The target is a DUF167 domain-containing protein from Spirochaetia.

Target sequence: MRSLRVTVKPNCKTVGIEKPDPDHWIVKVREPATEGKANRAVILAVARELEVPPSSVTIHRGEKGKEKQLRII

Starting nanobody, numbered sequentially along the chain: EVQLVESGGGVVQPGGSLRLSCAASGFTVSSNSMYWYRQAAGIERELIASIYRSGRTTYVDSVKGRFTISRDNSENTMYLQMNSLRAEDTGLYYCAALVPSSLGLDTYWGQGTLVTVSS

All structures and binding effects here come from computation, and none has been measured.

Given Ser33Ile+Leu105Ile, the first variant is expected to surpass the starting nanobody in binding the target. The start has no reliable modelled placement. In the variant, Ile33 in CDR1 rests against the target's helix residue Leu50, while Ile105 in CDR3 touches target Ile72 and forms a backbone-to-backbone hydrogen bond with target Arg2. Branched nonpolar side chains plausibly suit these hydrophobic partners, though neither substitution can be credited alone. This variant becomes the baseline, the design on which further steps build.

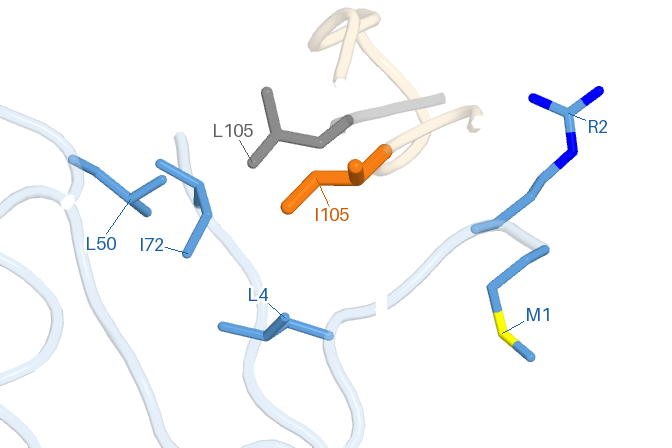
Leu105Ile, with the old side chain in gray, the new one in orange, and target residues including Arg2, Leu50 and Ile72 in blue. In every panel, a dashed line is a polar contact in that particular model; some don't hold up in repeat predictions, and the text doesn't count them.

It seems from the prediction that the Arg53Glu+Leu103Tyr variant binds far less strongly than the baseline. Arg53 in CDR2 hydrogen-bonds to the backbone of target Leu50, and its own backbone bonds to target Glu51. Leu103 in CDR3 only grazes target Arg2. The variant cannot be placed reliably, perhaps because a negative charge at 53 is repelled by Glu51.

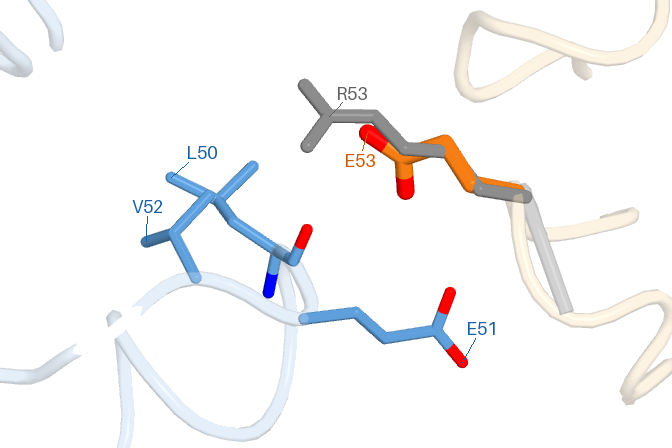
Arg53Glu laid onto the baseline's pose, beside target Leu50, Glu51 and Val52.

Engineered into the baseline, Leu103Arg is predicted to preserve binding. Like leucine, arginine merely brushes target Arg2, so this side chain probably contributes little. The baseline keeps Leu103.

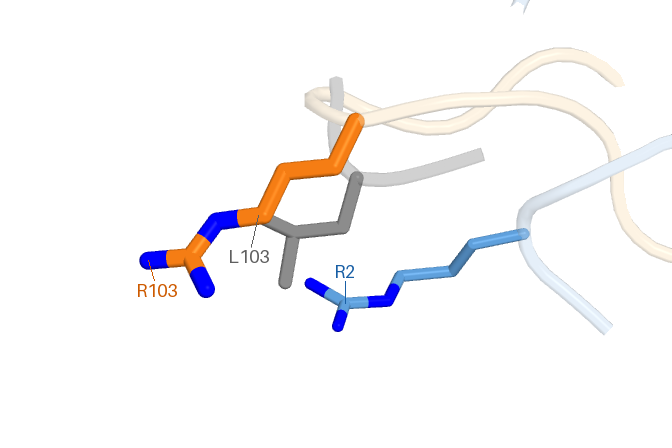
Leu103Arg next to target Arg2.

For Tyr52Ile+Leu103Phe, computed binding deteriorates relative to the baseline. Tyr52 in CDR2 lies against target Glu49 and Glu51 and hydrogen-bonds to Glu49, whereas isoleucine keeps only the Glu51 contact. The binder's Tyr35 also loses its hydrogen bond to target Lys19. Phe103 gains a backbone hydrogen bond to target Arg71, and the binder's Ile33 and Leu98 reach target Trp25, but these additions apparently do not offset the losses.

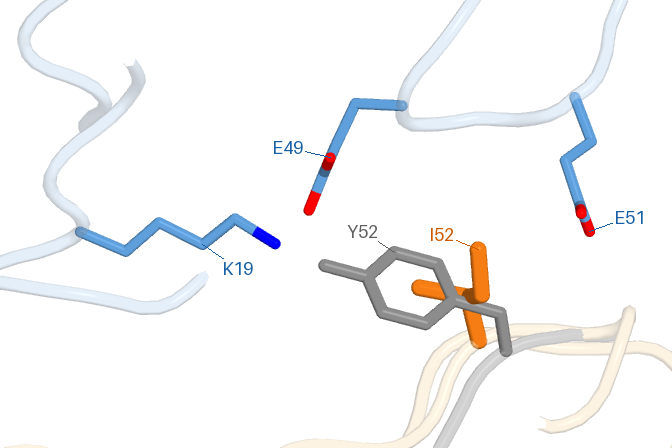
Tyr52Ile among target Lys19, Glu49 and Glu51.

Given Tyr35Pro+Ser101Thr, the variant is expected to fall short of the baseline in binding. Tyr35 in CDR1 hydrogen-bonds to target Lys19 and leans on both Lys19 and Pro22 in that loop, while Ser101 in CDR3 hardly meets target Arg2. No dependable complex emerges for the variant. Proline lacks tyrosine's ring and hydroxyl and restricts the backbone, making it the likelier cause, although the step does not separate the two substitutions.

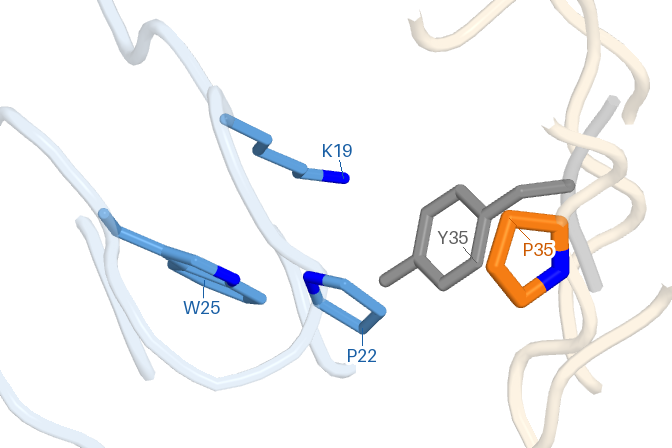
Tyr35Pro with target Lys19, Pro22 and Trp25.

The Leu103Tyr variant seems, as modelled, to bind about as strongly as the baseline. A glancing contact with target Arg2 gives way to a backbone hydrogen bond with target Arg71, and the substitution is not kept. Its neutrality points to Arg53Glu as the damaging half of Arg53Glu+Leu103Tyr and, less directly, to Tyr52Ile in Tyr52Ile+Leu103Phe.

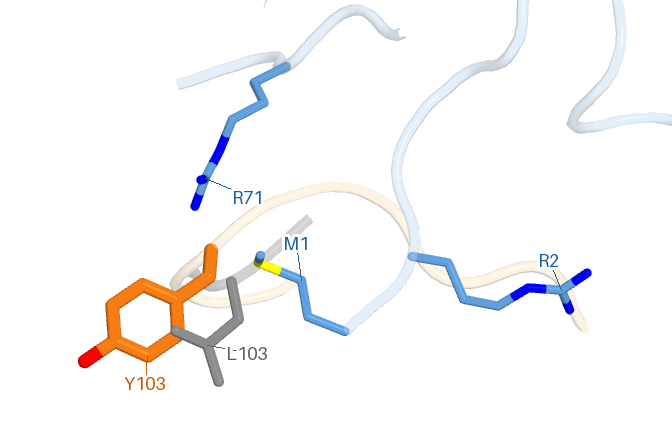
Leu103Tyr near target Met1, Arg2 and Arg71.

Introduced into the baseline, Ile105Phe+Thr107Gln leaves predicted binding about the same. Phe105 retains the backbone bond to target Arg2 and the contact with Ile72, and also reaches target Leu50. Gln107 in CDR3 does what threonine does, sitting against target Pro22 and Asp23 and hydrogen-bonding to Asp23. Both sites appear to have room for a larger residue, but neither substitution is carried forward.

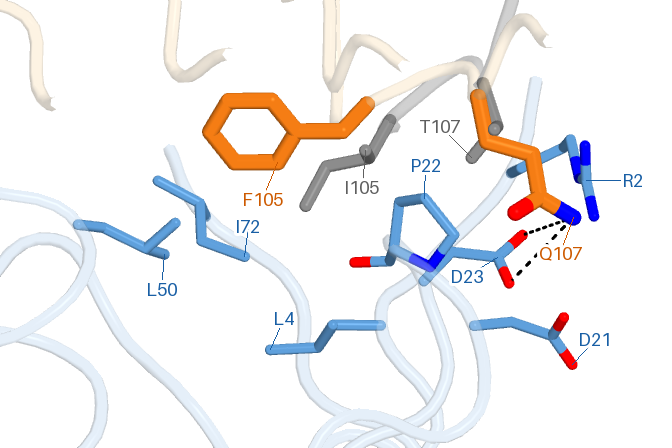
Ile105Phe+Thr107Gln with target residues including Arg2, Pro22, Asp23, Leu50 and Ile72.

With Arg56Ser, modelled binding deteriorates relative to the baseline. Arg56 in CDR2 forms salt bridges with target Glu49 and Glu51, while the short, neutral serine makes no lasting contact. The binder's Arg53 picks up a salt bridge to Glu51 and its Ile105 meets target Leu50, evidently without compensating. This single substitution suggests that a long, positive side chain is useful opposite the acidic pair.

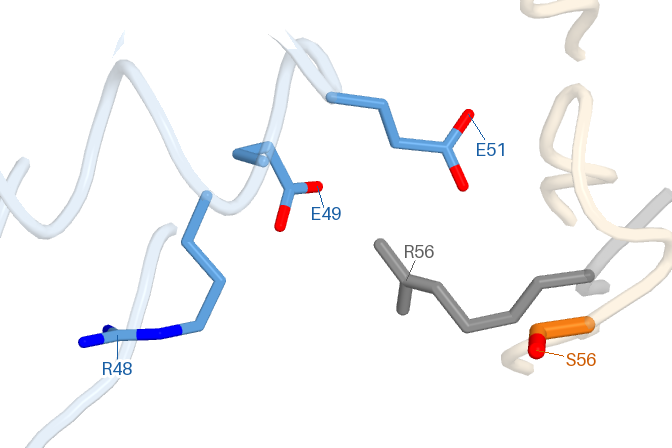
Arg56Ser facing target Arg48, Glu49 and Glu51.

Given Arg53Lys+Thr107Ala, the variant is expected to bind better than the baseline. Lys53 keeps the positive charge and the same hydrogen bonds with target Leu50 and Glu51. Ala107 still touches target Pro22 and Asp23 but gives up the hydrogen bond to Asp23. These contacts do not explain the gain or show which substitution supplies it. Both enter the new baseline.

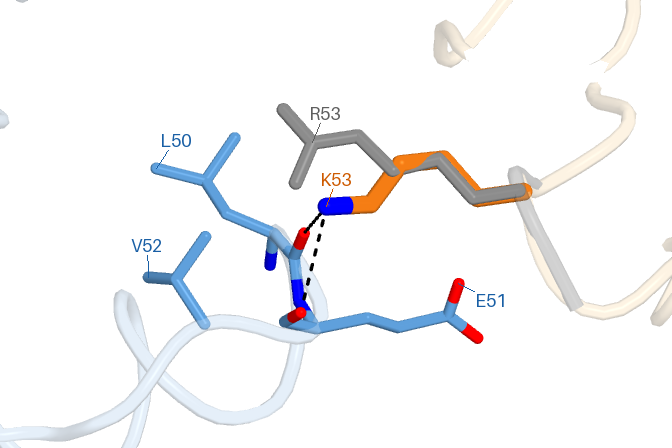
Arg53Lys beside target Leu50, Glu51 and Val52.

It seems from the model that the Tyr35His variant binds far less strongly than the baseline. Histidine still touches target Lys19 but loses the hydrogen bond to it and the contact with Pro22. Elsewhere, the salt bridge between the binder's Asp106 and target Arg2 disappears, while binder Tyr52 gains a hydrogen bond to Lys19 and Ile105 regains contact with target Ile72. The smaller ring probably cannot span the target loop as tyrosine does.

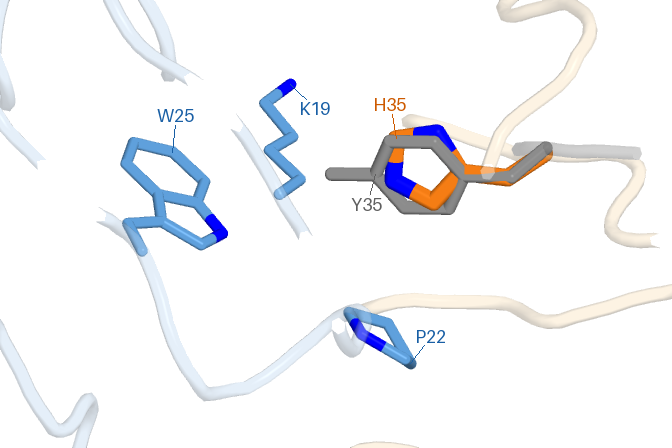
Tyr35His with target Lys19, Pro22 and Trp25.

Engineered into the baseline, Ile105Leu is computed to preserve binding. Leucine nestles against target Leu50 and Ile72, but target Arg2 loses both its backbone bond to this position and its salt bridge to binder Asp106. Ile105 stays. Since leucine is the starting residue, the result suggests that Ser33Ile matters more in the first step, though the surrounding sequence now differs.

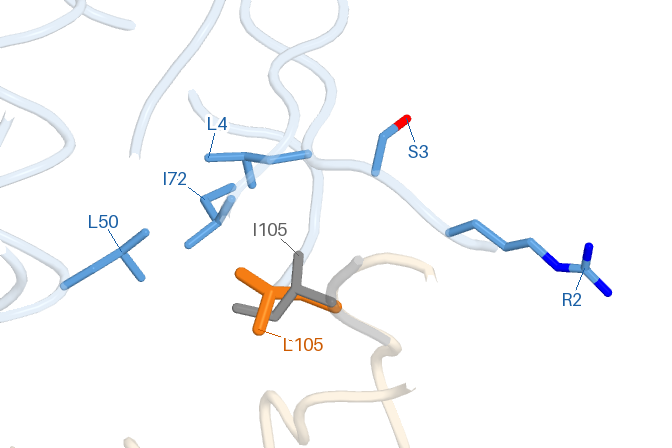
Ile105Leu among target Arg2, Ser3, Leu4, Leu50 and Ile72.

For Tyr35Glu+Leu98Val, predicted binding deteriorates sharply relative to the baseline. Tyr35 normally engages target Lys19 and Pro22, and Leu98 in CDR3 covers target Pro22 and Asp23. The variant has no trustworthy bound arrangement. Shortening both side chains may leave this loop poorly supported, and any attraction between glutamate and Lys19 appears insufficient to rescue it.

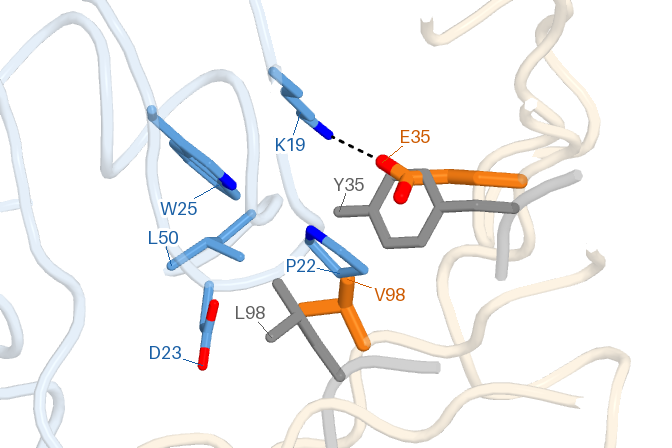
Tyr35Glu+Leu98Val with target Lys19, Pro22, Asp23, Trp25 and Leu50.

Given Tyr35Lys+Asp106Trp, the variant is expected to fall far short of the baseline in binding. Its position on the target is uncertain, so only the old contacts offer clues. Lysine would replace Tyr35's hydrogen bond to target Lys19 with a like charge, and bulky, neutral tryptophan cannot make the salt bridge that Asp106 in CDR3 forms with target Arg2. Either could contribute.

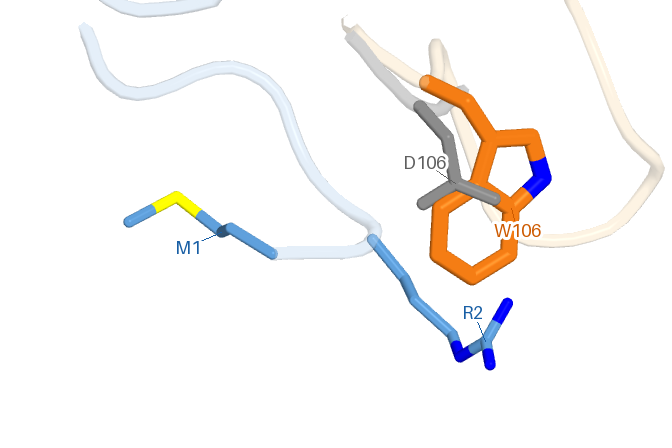
Asp106Trp laid onto the baseline's pose, near target Met1 and Arg2.

The Tyr52Glu+Asp106Pro variant seems, by computation, to bind far less strongly than the baseline. No convincing complex is found. Glutamate would put a negative charge where Tyr52 meets target Glu49 and Glu51, while proline removes the charge paired with target Arg2 and may distort CDR3. Their separate costs are unknown.

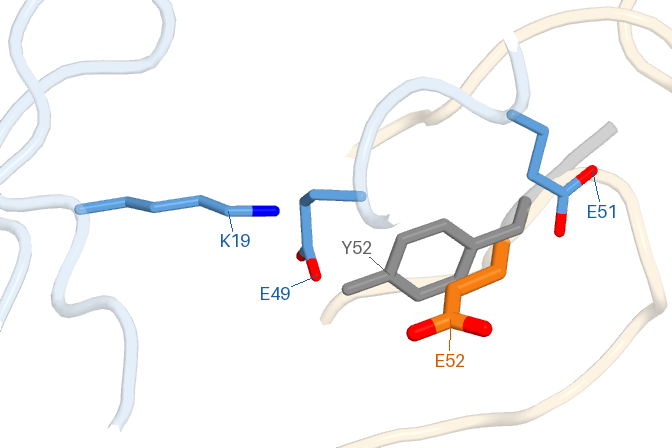
Tyr52Glu with target Lys19, Glu49 and Glu51.

Built into the baseline, Tyr52Phe+Asp106Glu is predicted to preserve binding. Phe52 loses the hydrogen bond to target Glu49 but still lies against Glu49 and Glu51, and Glu106 maintains the contact and salt bridge with target Arg2. This suggests that the ring at 52 matters more than its hydroxyl, and that either acid serves at 106. The baseline is unchanged.

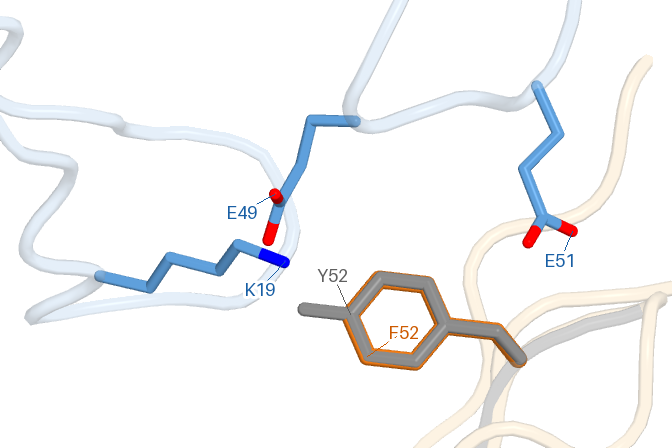
Tyr52Phe beside target Lys19, Glu49 and Glu51.

With Ile33Val+Tyr52Asn, computed binding deteriorates greatly relative to the baseline. The variant cannot be positioned with any certainty. Valine offers less nonpolar surface to target Leu50 than isoleucine does, and asparagine, though able to hydrogen-bond, lacks the broad ring that covers target Glu49 and Glu51. Lost packing at either site could be responsible.

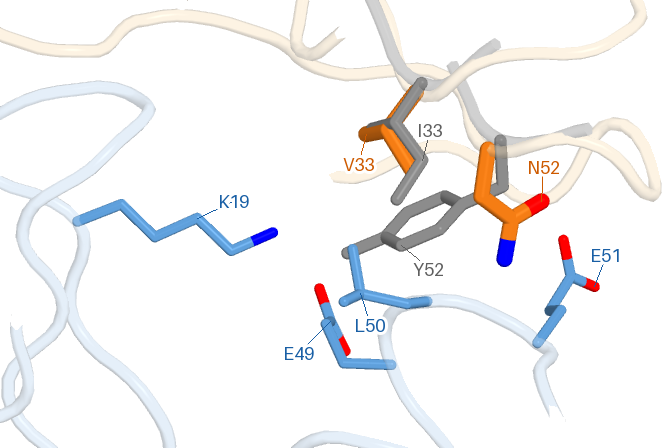
Ile33Val+Tyr52Asn with target Lys19, Glu49, Leu50 and Glu51.

Given Pro100Leu, the variant is expected to far surpass the baseline in binding. Pro100 in CDR3 has no persistent target contact, whereas leucine reaches Ile72 on a target strand. The binder's Ile105 also gains contact with target Leu50, while its Leu98 lets go of target Pro22. Fuller coverage of the hydrophobic patch is a likely reason, and removing proline may also let CDR3 settle differently. The substitution is kept.

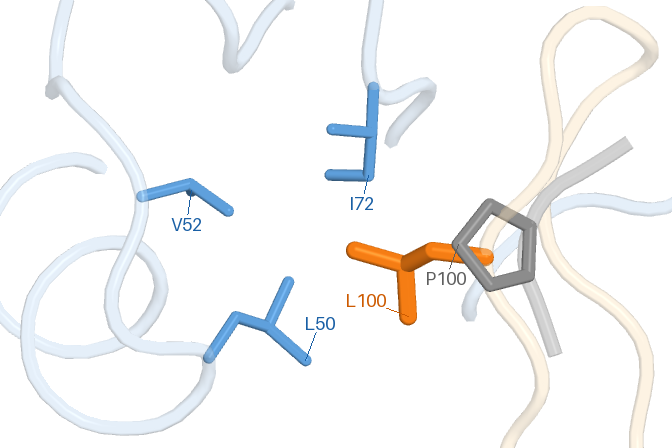
Pro100Leu near target Leu50, Val52 and Ile72.

The best design overall carries Ser33Ile+Arg53Lys+Pro100Leu+Leu105Ile+Thr107Ala. It is predicted to bind far better than the start, with a confidently modelled interface.

Final sequence: EVQLVESGGGVVQPGGSLRLSCAASGFTVSSNIMYWYRQAAGIERELIASIYKSGRTTYVDSVKGRFTISRDNSENTMYLQMNSLRAEDTGLYYCAALVLSSLGIDAYWGQGTLVTVSS

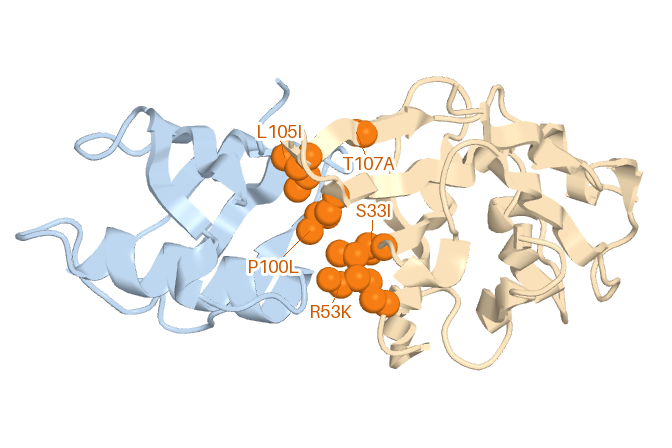
The whole final complex, with the target in pale blue, the binder in pale orange and side chains that differ from the start as orange spheres.

Against this target, the predictions favor a binder that covers the hydrophobic patch around target Leu4, Leu50 and Ile72 with aliphatic side chains. The binder's Ile33, Leu100 and Ile105 do this, with the clearest evidence for Leu100. Position 105 also accepts leucine or phenylalanine, while the side chain at 103 seems to matter little.

At the target loop from Lys19 to Asp23, they favor tyrosine at binder position 35, where even histidine is very costly. Leu98, Ala107 and the framework residues Tyr37, Leu47 and Trp109 complete this face of the binder, although the framework positions are untested.

Opposite target Glu49 and Glu51, they favor an aromatic ring at binder position 52 and a positive residue at 53, with Ser54 adding hydrogen bonds. Arginine is preferred to serine at 56, though it is not among the final model's contacts. Either aspartate or glutamate at 106 suits target Arg2. The changes to avoid are replacing Tyr35, shortening Arg56 to serine and, judging from paired substitutions, removing the ring at 52 or placing an acid at 52 or 53.